# Reading a nanobody's interface with a CHAP domain

A phenylalanine sits on one strand of the target, at a site that also includes leucines, several lysines and a helix. What should a binder place against such a surface?

The target is a CHAP domain-containing protein from Treponema sp., possibly just one domain of it: MTLIDFVNKYIKTKVDFDGHYGPQCVDLYRQYCRDVWKIPHTGAVEGAKDLVERYEGLPEEKKHLCLVKGMYSGMEGDAAVWGATKNNPYGHVAIVLARKLDCMLVFEQDGFKKDGAKLAFRSCNNVIGYLRPWPKED

The starting binder is a 118-residue nanobody: QVQLQESGGGLVQAGGSLRLSCAGSGRISDFREIAWFRQAPGKEREFVSSIYPEFDYTVYRDSVKGRFTIARDNAANAVYLQMNSLKPEDTAVYYCAAAEDNDGYAYWGQGTQVTVSS

Predicted structure:
């Protein structure tokens, strides 16, 4: 399944896997891992920020996904991860569709809005990392 | 105050084509998203397609992908929905909607009827 196929399949639907802290955004990330990246098992996290902050302790993610730091390093198809804020101690994760300067168009699910998976604008500010498949060698 | 107006609806035979237009009193390119929705009698309003002008990014529900094309024309200050290979199940009132932020669609048109006969 391609990124475009994934977006078209899940747009305006609620994706519900196992919710913990940071629940509905991580549910979309885990669905993306399974459907697009073919990673059937991802590690438990308490919040989306843990995908970066605890990356070294997530063997399935580490096996399949490269962690790229740098808030402007995002590429189409990445999972972008934002850190905690005062109003969201769990952080956020979303799928990058496009980036223009310091703004990104993302595919995300927001647990506070309960309107299902949607496209949204997100600043690159407070991005703590991007996850993408390891580059293939020739 | 922004007002949206759809046009281009009508009756067409299956396999035919229609072009819908969404024109606004404000600048279409200033919206974060312009979207098409449709509602058939007795059914919930459903998403059809949208365009994100700043990123020139388009999204389609699966059932219309490859048949419908959303595009903007800045000179005409409009967004078009080109509908090809129309099927009876495409019969609905089509609505244009616009969003200024991530929190939903602030502006809606009155709708235009599309009827596809077999």
């Amino acid at each position: 399944m391609t990124l475009i196929d994934f977006v078209n399949k899940y747009i305006k639907t609620k994706v519900d896997f196992d919710g913990h802290y940071g629940p509905q955004c991580v549910d979309l990330y885990r669905q993306y891992c399974r459907d697009v990246w073919k990673i059937p098992h991802t590690g438990a996290v308490e919040g989306a920020k843990d995908l970066v902050e605890r990356y070294e302790g997530l063997p399935e993610e580490k096996k399949h996904l490269c962690l790229v730091k740098g808030m402007y390093s995002g590429m189409e198809g990445d999972a972008a991860v934002w850190g905690a804020t005062k109003n969201n101690p769990y952080g956020h994760v979303a799928i990058v569709l496009a980036r223009k300067l310091d703004c990104m168009l993302v595919f995300e699910q927001d647990g506070f809005k309960k309107d299902g998976a949607k496209l949204a604008f997100r600043s690159c500010n407070n991005v703590i990392g991007y996850l993408r498949p390891w580059p293939k060698e020739d | 105050q922004v007002q949206l107006q759809e046009s281009g609806g009508g009756l067409v035979q299956a396999g035919g084509s229609l072009r819908l237009s969404c024109a606004g009193s404000g600048r279409i390119s200033d919206f974060r998203e312009i979207a098409w929705f449709r509602q058939a009698p007795g059914k919930e309003r459903e998403f059809v397609s949208s365009i994100y002008p700043e990123f020139d990014y388009t999204v389609y529900r699966d059932s219309v992908k490859g048949r419908f094309t959303i595009a903007r024309d800045n000179a005409a200050n409009a967004v078009y929905l080109q509908m090809n290979s129309l099927k009876p199940e495409d019969t609905a009132v089509y609505y244009c909607a616009a969003a200024e932020d991530n929190d939903g669609y602030a502006y809606w048109g009155q709708g235009t009827q599309v009827t596809v006969s077999s």

All structures and outcomes here are computed, and none has been confirmed by experiment. Numbering is sequential along each chain, with no antibody scheme. Every swap is in the binder, and each candidate is compared with the parent sequence, the best design so far.

## 1. F55L, Y57F and V59F

Problem: In CDR2, F55 lies against target A98, R99, K100, C103, M104, L105 and F121. Y57 meets target L97, L105 and L119, and V59 meets target V7 and L119. Would F55L with Y57F and V59F be preferred for engaging the target?

Solution: No, the parent is predicted to bind far better. The candidate has no reliable pose. All three side chains are hydrophobic, so shape may matter, but we cannot single out a swap.

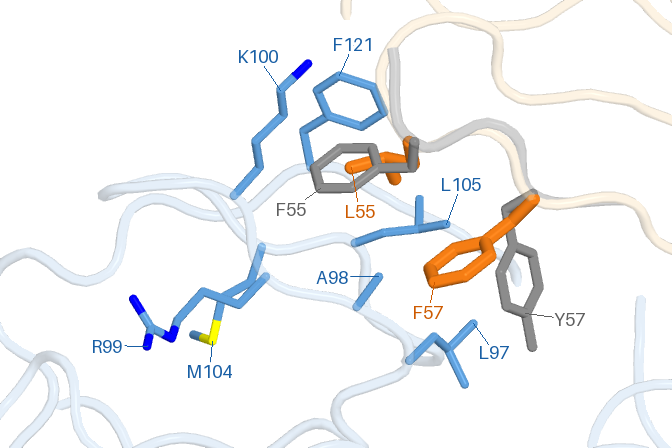
F55L and Y57F overlaid on the parent's pose near target L97, K100, L105 and F121, with old side chains gray, new ones orange and target residues blue. Here and below, any dashes link polar atoms that lie close in one sampled model; only those that persist from model to model count as bonds in the text.

## 2. V59R

Problem: V59 rests against target V7 and L119. Does V59R bind more tightly than the parent?

Solution: No, about as tightly in the prediction, so valine stays. R59 and binder D62 gain hydrogen bonds to target N8, but D62 approaches the like-charged target D5. Binder F47 loses target I11 and K12, and binder E54 loses its backbone hydrogen bond to target K100. Gains and losses plausibly cancel.

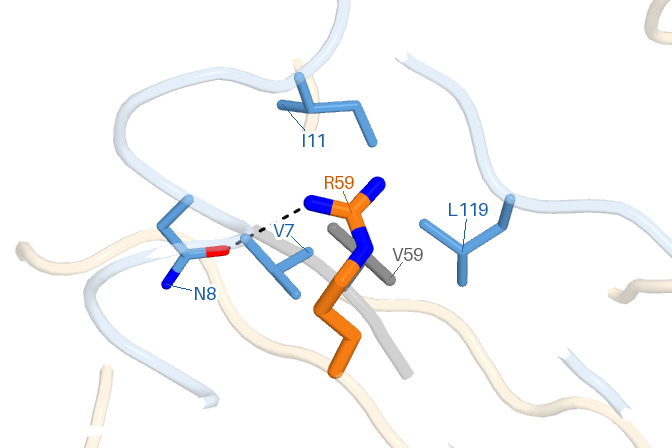
V59R beside target V7, N8, I11 and L119.

## 3. F55I

Problem: F55 spans target A98 to K100, C103 to L105, and F121. Should F55I be avoided?

Solution: Yes, predicted binding drops sharply, and no dependable pose remains. Isoleucine is hydrophobic too, but a smaller, branched side chain probably cannot cover the surface that a flat ring does.

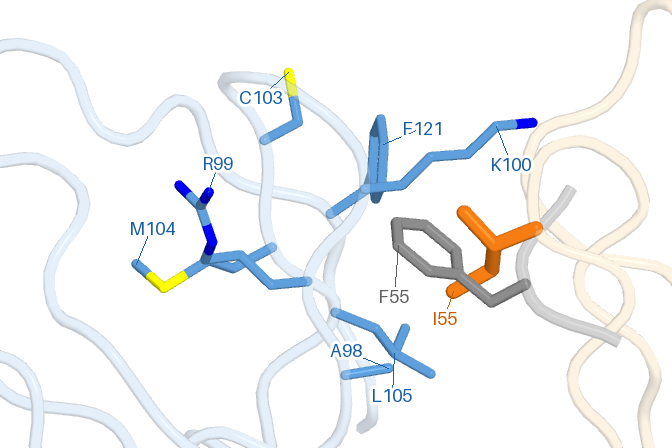
F55I among target A98, K100, C103, L105 and F121.

## 4. Y57D

Problem: Y57 leans on target L97, L105 and L119. Does Y57D reduce affinity?

Solution: Yes, computed affinity falls steeply, and the binder's placement becomes uncertain. Aspartate removes the ring and brings a charge to three leucines, which likely offer nothing to replace the water it would shed.

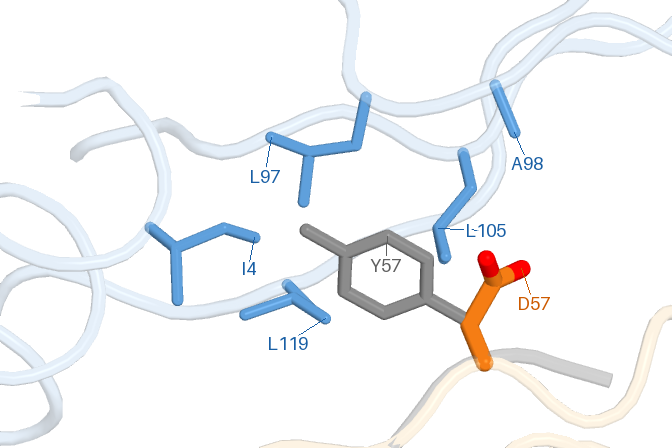
Y57D overlaid on the parent's pose near target L97, L105 and L119.

## 5. R32N, D103L and Y105I

Problem: R32 in CDR1 touches target F121. In CDR3, D103 forms a salt bridge with target K113, and Y105 grazes target K12. Would R32N with D103L and Y105I be preferred?

Solution: No, the prediction strongly favors the parent and gives this candidate no settled pose. Leucine cannot make the salt bridge, though the other swaps may share responsibility.

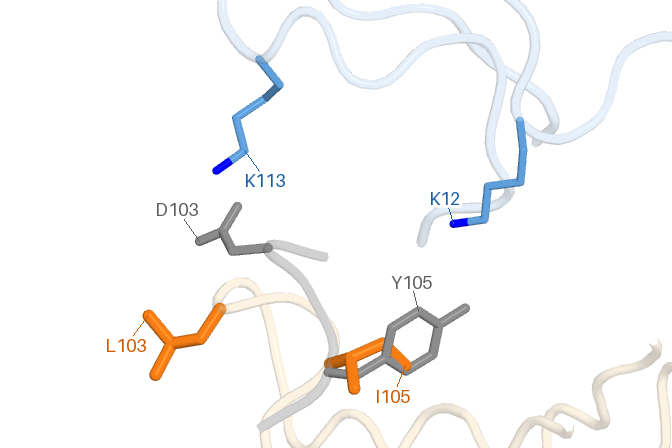
D103L and Y105I overlaid on the parent's pose near target K12 and K113.

## 6. E54D, V59F and D103Q

Problem: E54 makes a backbone hydrogen bond to target K100, V59 contacts target V7 and L119, and D103 pairs with target K113. Does E54D with V59F and D103Q bind more tightly?

Solution: No, far less tightly by prediction, with no trustworthy pose. Phenylalanine may crowd the target helix, and glutamine gives up a charge, but their effects cannot be separated from E54D.

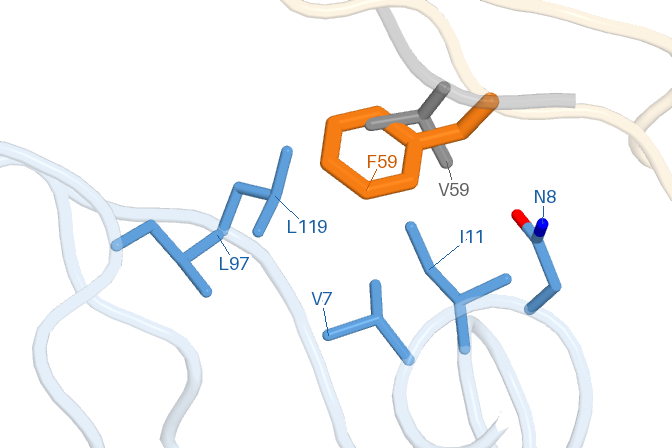
V59F beside target V7, I11 and L119.

## 7. F31L, R32Q and I34V

Problem: In CDR1, R32 touches target F121, while F31 and I34 make no lasting target contact. Should F31L with R32Q and I34V be avoided?

Solution: No, the combination boosts predicted binding and becomes the parent. Q32 still touches target F121, and binder E54 now joins it. L31 and V34 have no steady contact either. The loop may settle more favorably, but no single swap can take the credit.

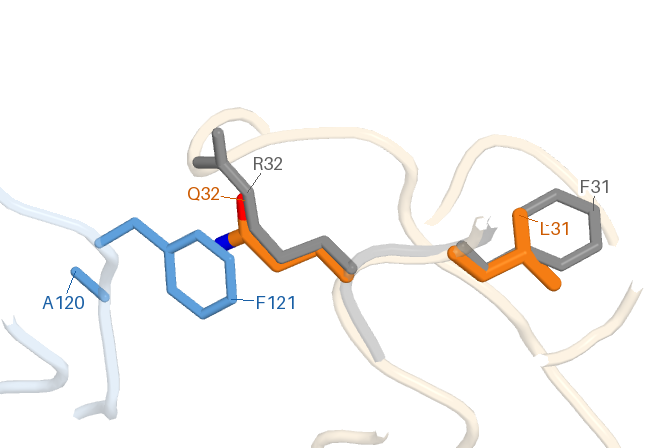
R32Q and F31L with target A120 and F121.

## 8. Y52V

Problem: Y52 in CDR2 sits against target L105 and L119. Does Y52V reduce affinity?

Solution: No, predicted affinity increases, and the swap joins the parent. V52 keeps target L105 and trades L119 for F121, while binder Y57 also loses target L119. A compact side chain may let the loop fit more snugly against these strands.

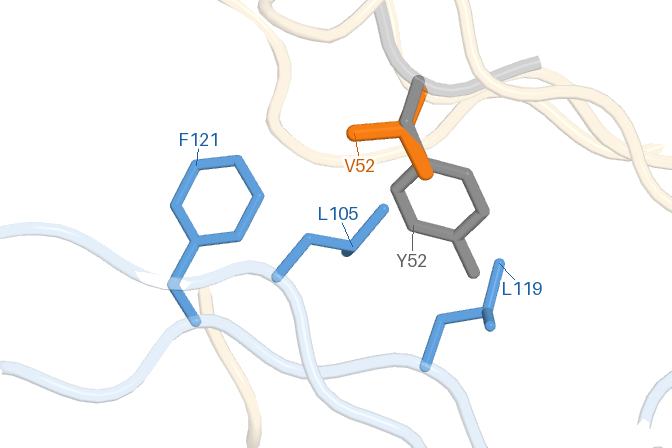
Y52V beside target L105, L119 and F121.

## 9. E33H, E54M and Y57K

Problem: E33 brushes target L119. E54 contacts target K100 and F121, and Y57 now rests on target I4, L97 and L105. Would E33H with E54M and Y57K be preferred?

Solution: No, the parent is expected to bind much better, and the candidate finds no convincing pose. Lysine puts a charge on a hydrophobic patch, as aspartate did, though it is only one of three suspects.

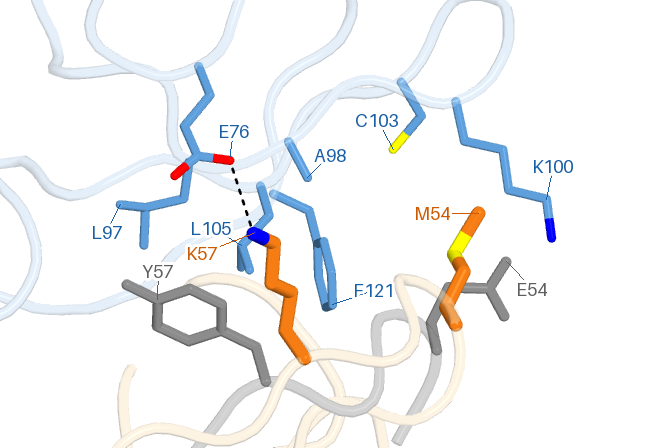
Y57K and E54M near target L97, K100, L105 and F121.

## 10. T58I

Problem: T58 in CDR2 only skims target I4. Does T58I bind more tightly?

Solution: No, predicted binding is about equal, and threonine stays. I58 also just skims target I4, so its added hydrophobic surface probably goes unused.

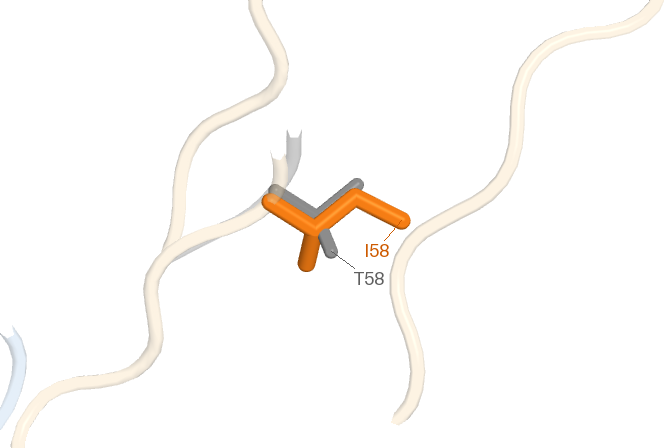
T58I, with no target residue near enough to draw.

## 11. F55L, D103I and Y105K

Problem: F55 covers its broad patch, including target L105 and F121, and D103 pairs with target K113. Y105 now lies along target K12 and hydrogen-bonds to it. Should F55L with D103I and Y105K be avoided?

Solution: Yes, modelled binding drops greatly, leaving no reliable pose. A ring is lost, a salt bridge becomes impossible, and a lysine may face another lysine. Any of these could contribute.

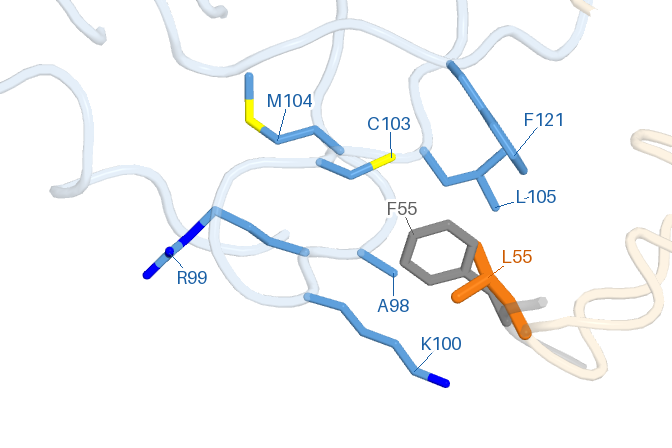
F55L overlaid on the parent's pose near target K100, L105 and F121.

## 12. E33M, V52K and Y57I

Problem: E33 grazes target L119, V52 meets target L105 and F121, and Y57 meets target I4, L97 and L105. Does E33M with V52K and Y57I reduce affinity?

Solution: Yes, predicted affinity decreases sharply, and the pose is unresolved. A long, charged lysine seems ill suited to valine's nonpolar spot, and isoleucine covers less than tyrosine, but neither is tested alone.

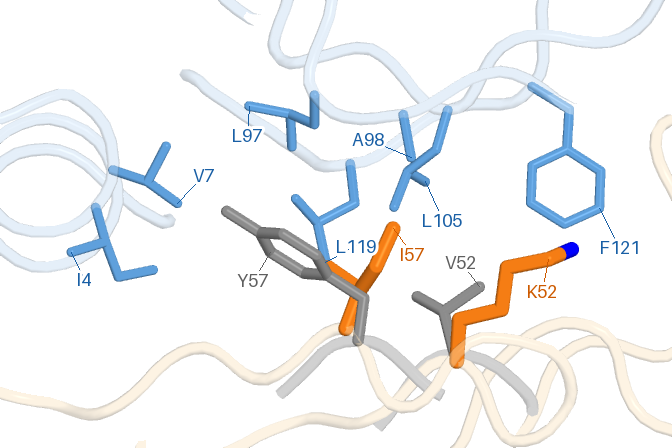
Y57I and V52K overlaid on the parent's pose near target L97, L105 and F121.

## 13. V52F

Problem: V52 nestles against target L105 and F121. Would V52F be preferred?

Solution: No, the parent is predicted to bind better. F52 touches target L105 and L119, just as tyrosine did. Binder Y57 regains target L119, while binder Y105 loses its packing against target K12. Both rings trail valine, which suggests that bulk matters here more than tyrosine's hydroxyl.

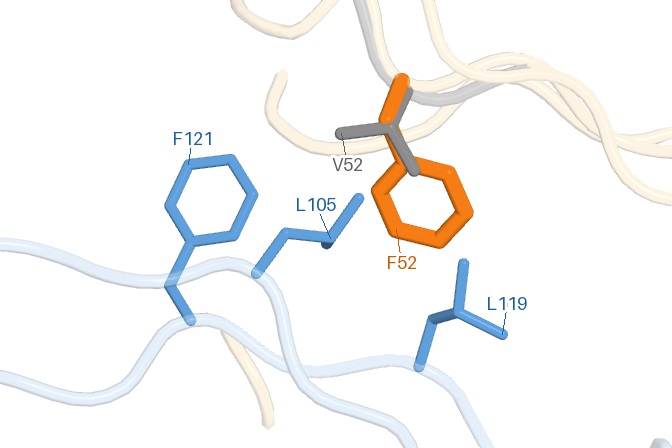
V52F beside target L105, L119 and F121.

## 14. Y105E

Problem: Y105 both packs against and hydrogen-bonds to target K12. Does Y105E bind more tightly?

Solution: No, much less tightly in the prediction, and without a dependable pose. Glutamate could in principle pair with lysine. The ring probably offers something that charge cannot, such as a flat surface for lysine's hydrocarbon chain or support for CDR3.

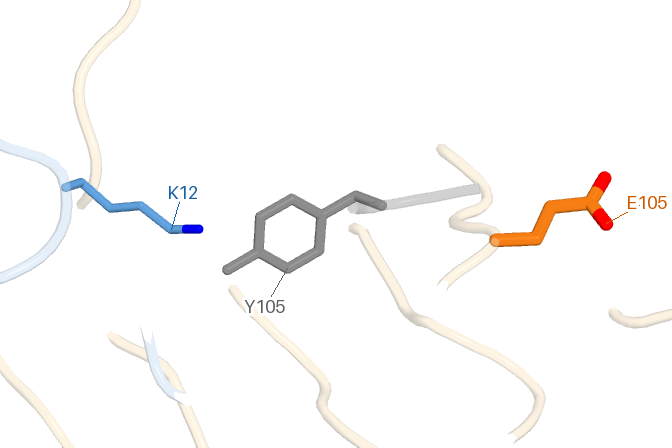
Y105E overlaid on the parent's pose near target K12.

## 15. A106P

Problem: A106 in CDR3 has no lasting contact with the target. Should A106P be avoided?

Solution: Not necessarily; it is roughly neutral for predicted binding, and alanine stays. P106 makes no steady contact either, and the loop apparently tolerates its stiffer backbone.

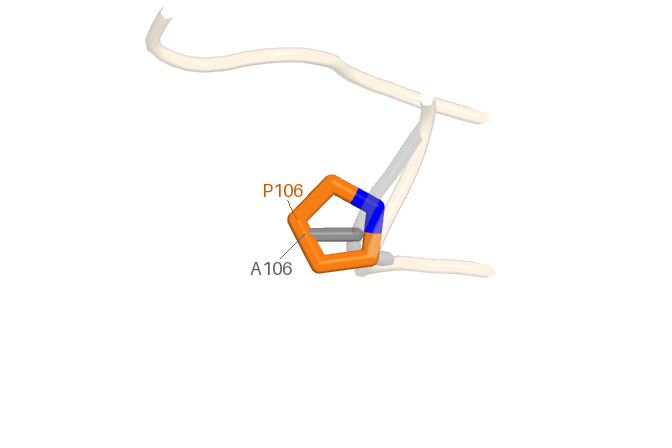
A106P, with no target residue close enough to show.

## 16. Q32E, Y57N and V59Y

Problem: Q32 touches target F121, Y57 covers target I4, L97 and L105, and V59 meets target V7, I11 and L119. Does Q32E with Y57N and V59Y reduce affinity?

Solution: Yes, computed affinity falls a long way, and no clear pose emerges. Small, polar asparagine may leave the hydrophobic patch uncovered, although Q32E and V59Y could also contribute.

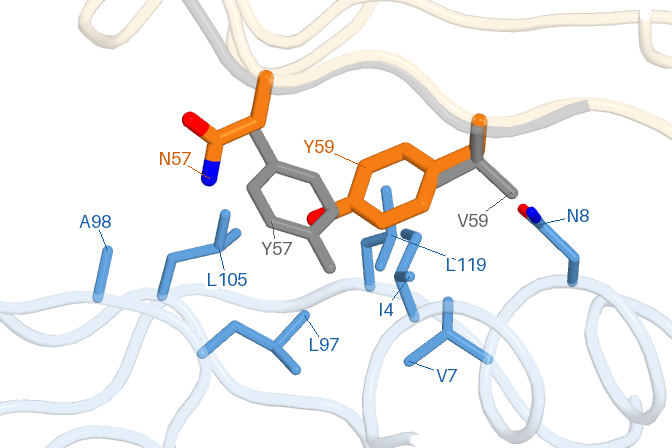
V59Y and Y57N overlaid on the parent's pose near target I4, V7, L97 and L119.

## 17. F55L, Y57M and N102S

Problem: F55 and Y57 flank target L105. N102 in CDR3 makes a backbone hydrogen bond to target K118, touches target A120 and hydrogen-bonds to the backbone of target F121. Would F55L with Y57M and N102S be preferred?

Solution: No, the parent is predicted to bind far better, and the candidate's placement is uncertain. Two rings disappear, and serine may be too short to match asparagine's reach. Their separate costs are unknown.

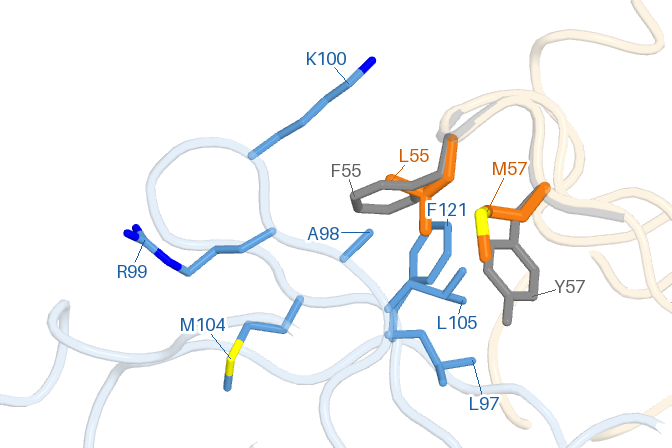
F55L and Y57M overlaid on the parent's pose near target L97, L105 and F121.

## What this target wants

The best design is candidate 8, carrying F31L, R32Q, I34V and Y52V: QVQLQESGGGLVQAGGSLRLSCAGSGRISDLQEVAWFRQAPGKEREFVSSIVPEFDYTVYRDSVKGRFTIARDNAANAVYLQMNSLKPEDTAVYYCAAAEDNDGYAYWGQGTQVTVSS

It is predicted to bind far better than the start, with a confidently modelled interface.

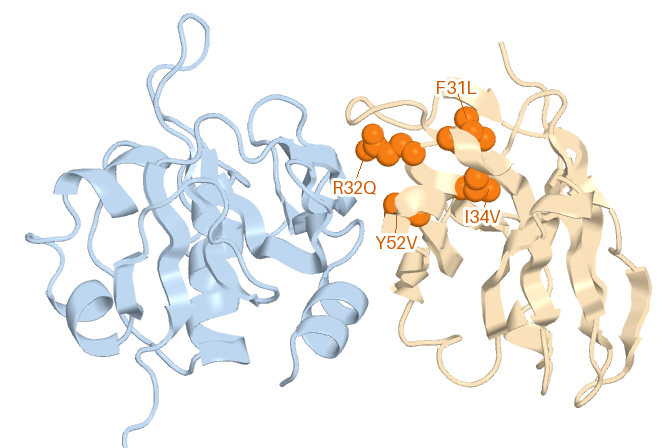
The final complex, target pale blue and binder pale orange, with side chains that differ from the start as orange spheres.

The predictions favor a hydrophobic CDR2 with carefully matched sizes. Binder F55 spreads over the target strands around L105 and F121, binder Y57 covers target I4, L97 and L105, and position 52 does better with compact valine than with either ring tried. In CDR3, they favor tyrosine at binder position 105 against target K12. Single swaps support each of these preferences.

Other contacts have less direct support. Binder Q32 and E54 meet target F121, binder N102 hydrogen-bonds along the strand from target K118 to F121, and binder D103 pairs with target K113. Binder V59 meets target V7, I11 and L119, though arginine there fares similarly. From the framework, F47 touches target I11 and K12, Y60 makes a backbone hydrogen bond to target N8, and K65 pairs with target D5.

In the binder, the predictions argue against isoleucine at 55, acids at 57 or 105, and rings at 52. Rings at 59 and loss of the charge at 103 appear only in unfavorable combinations, so they call for caution. Positions 58 and 106 accept the swaps tried but gain nothing from them.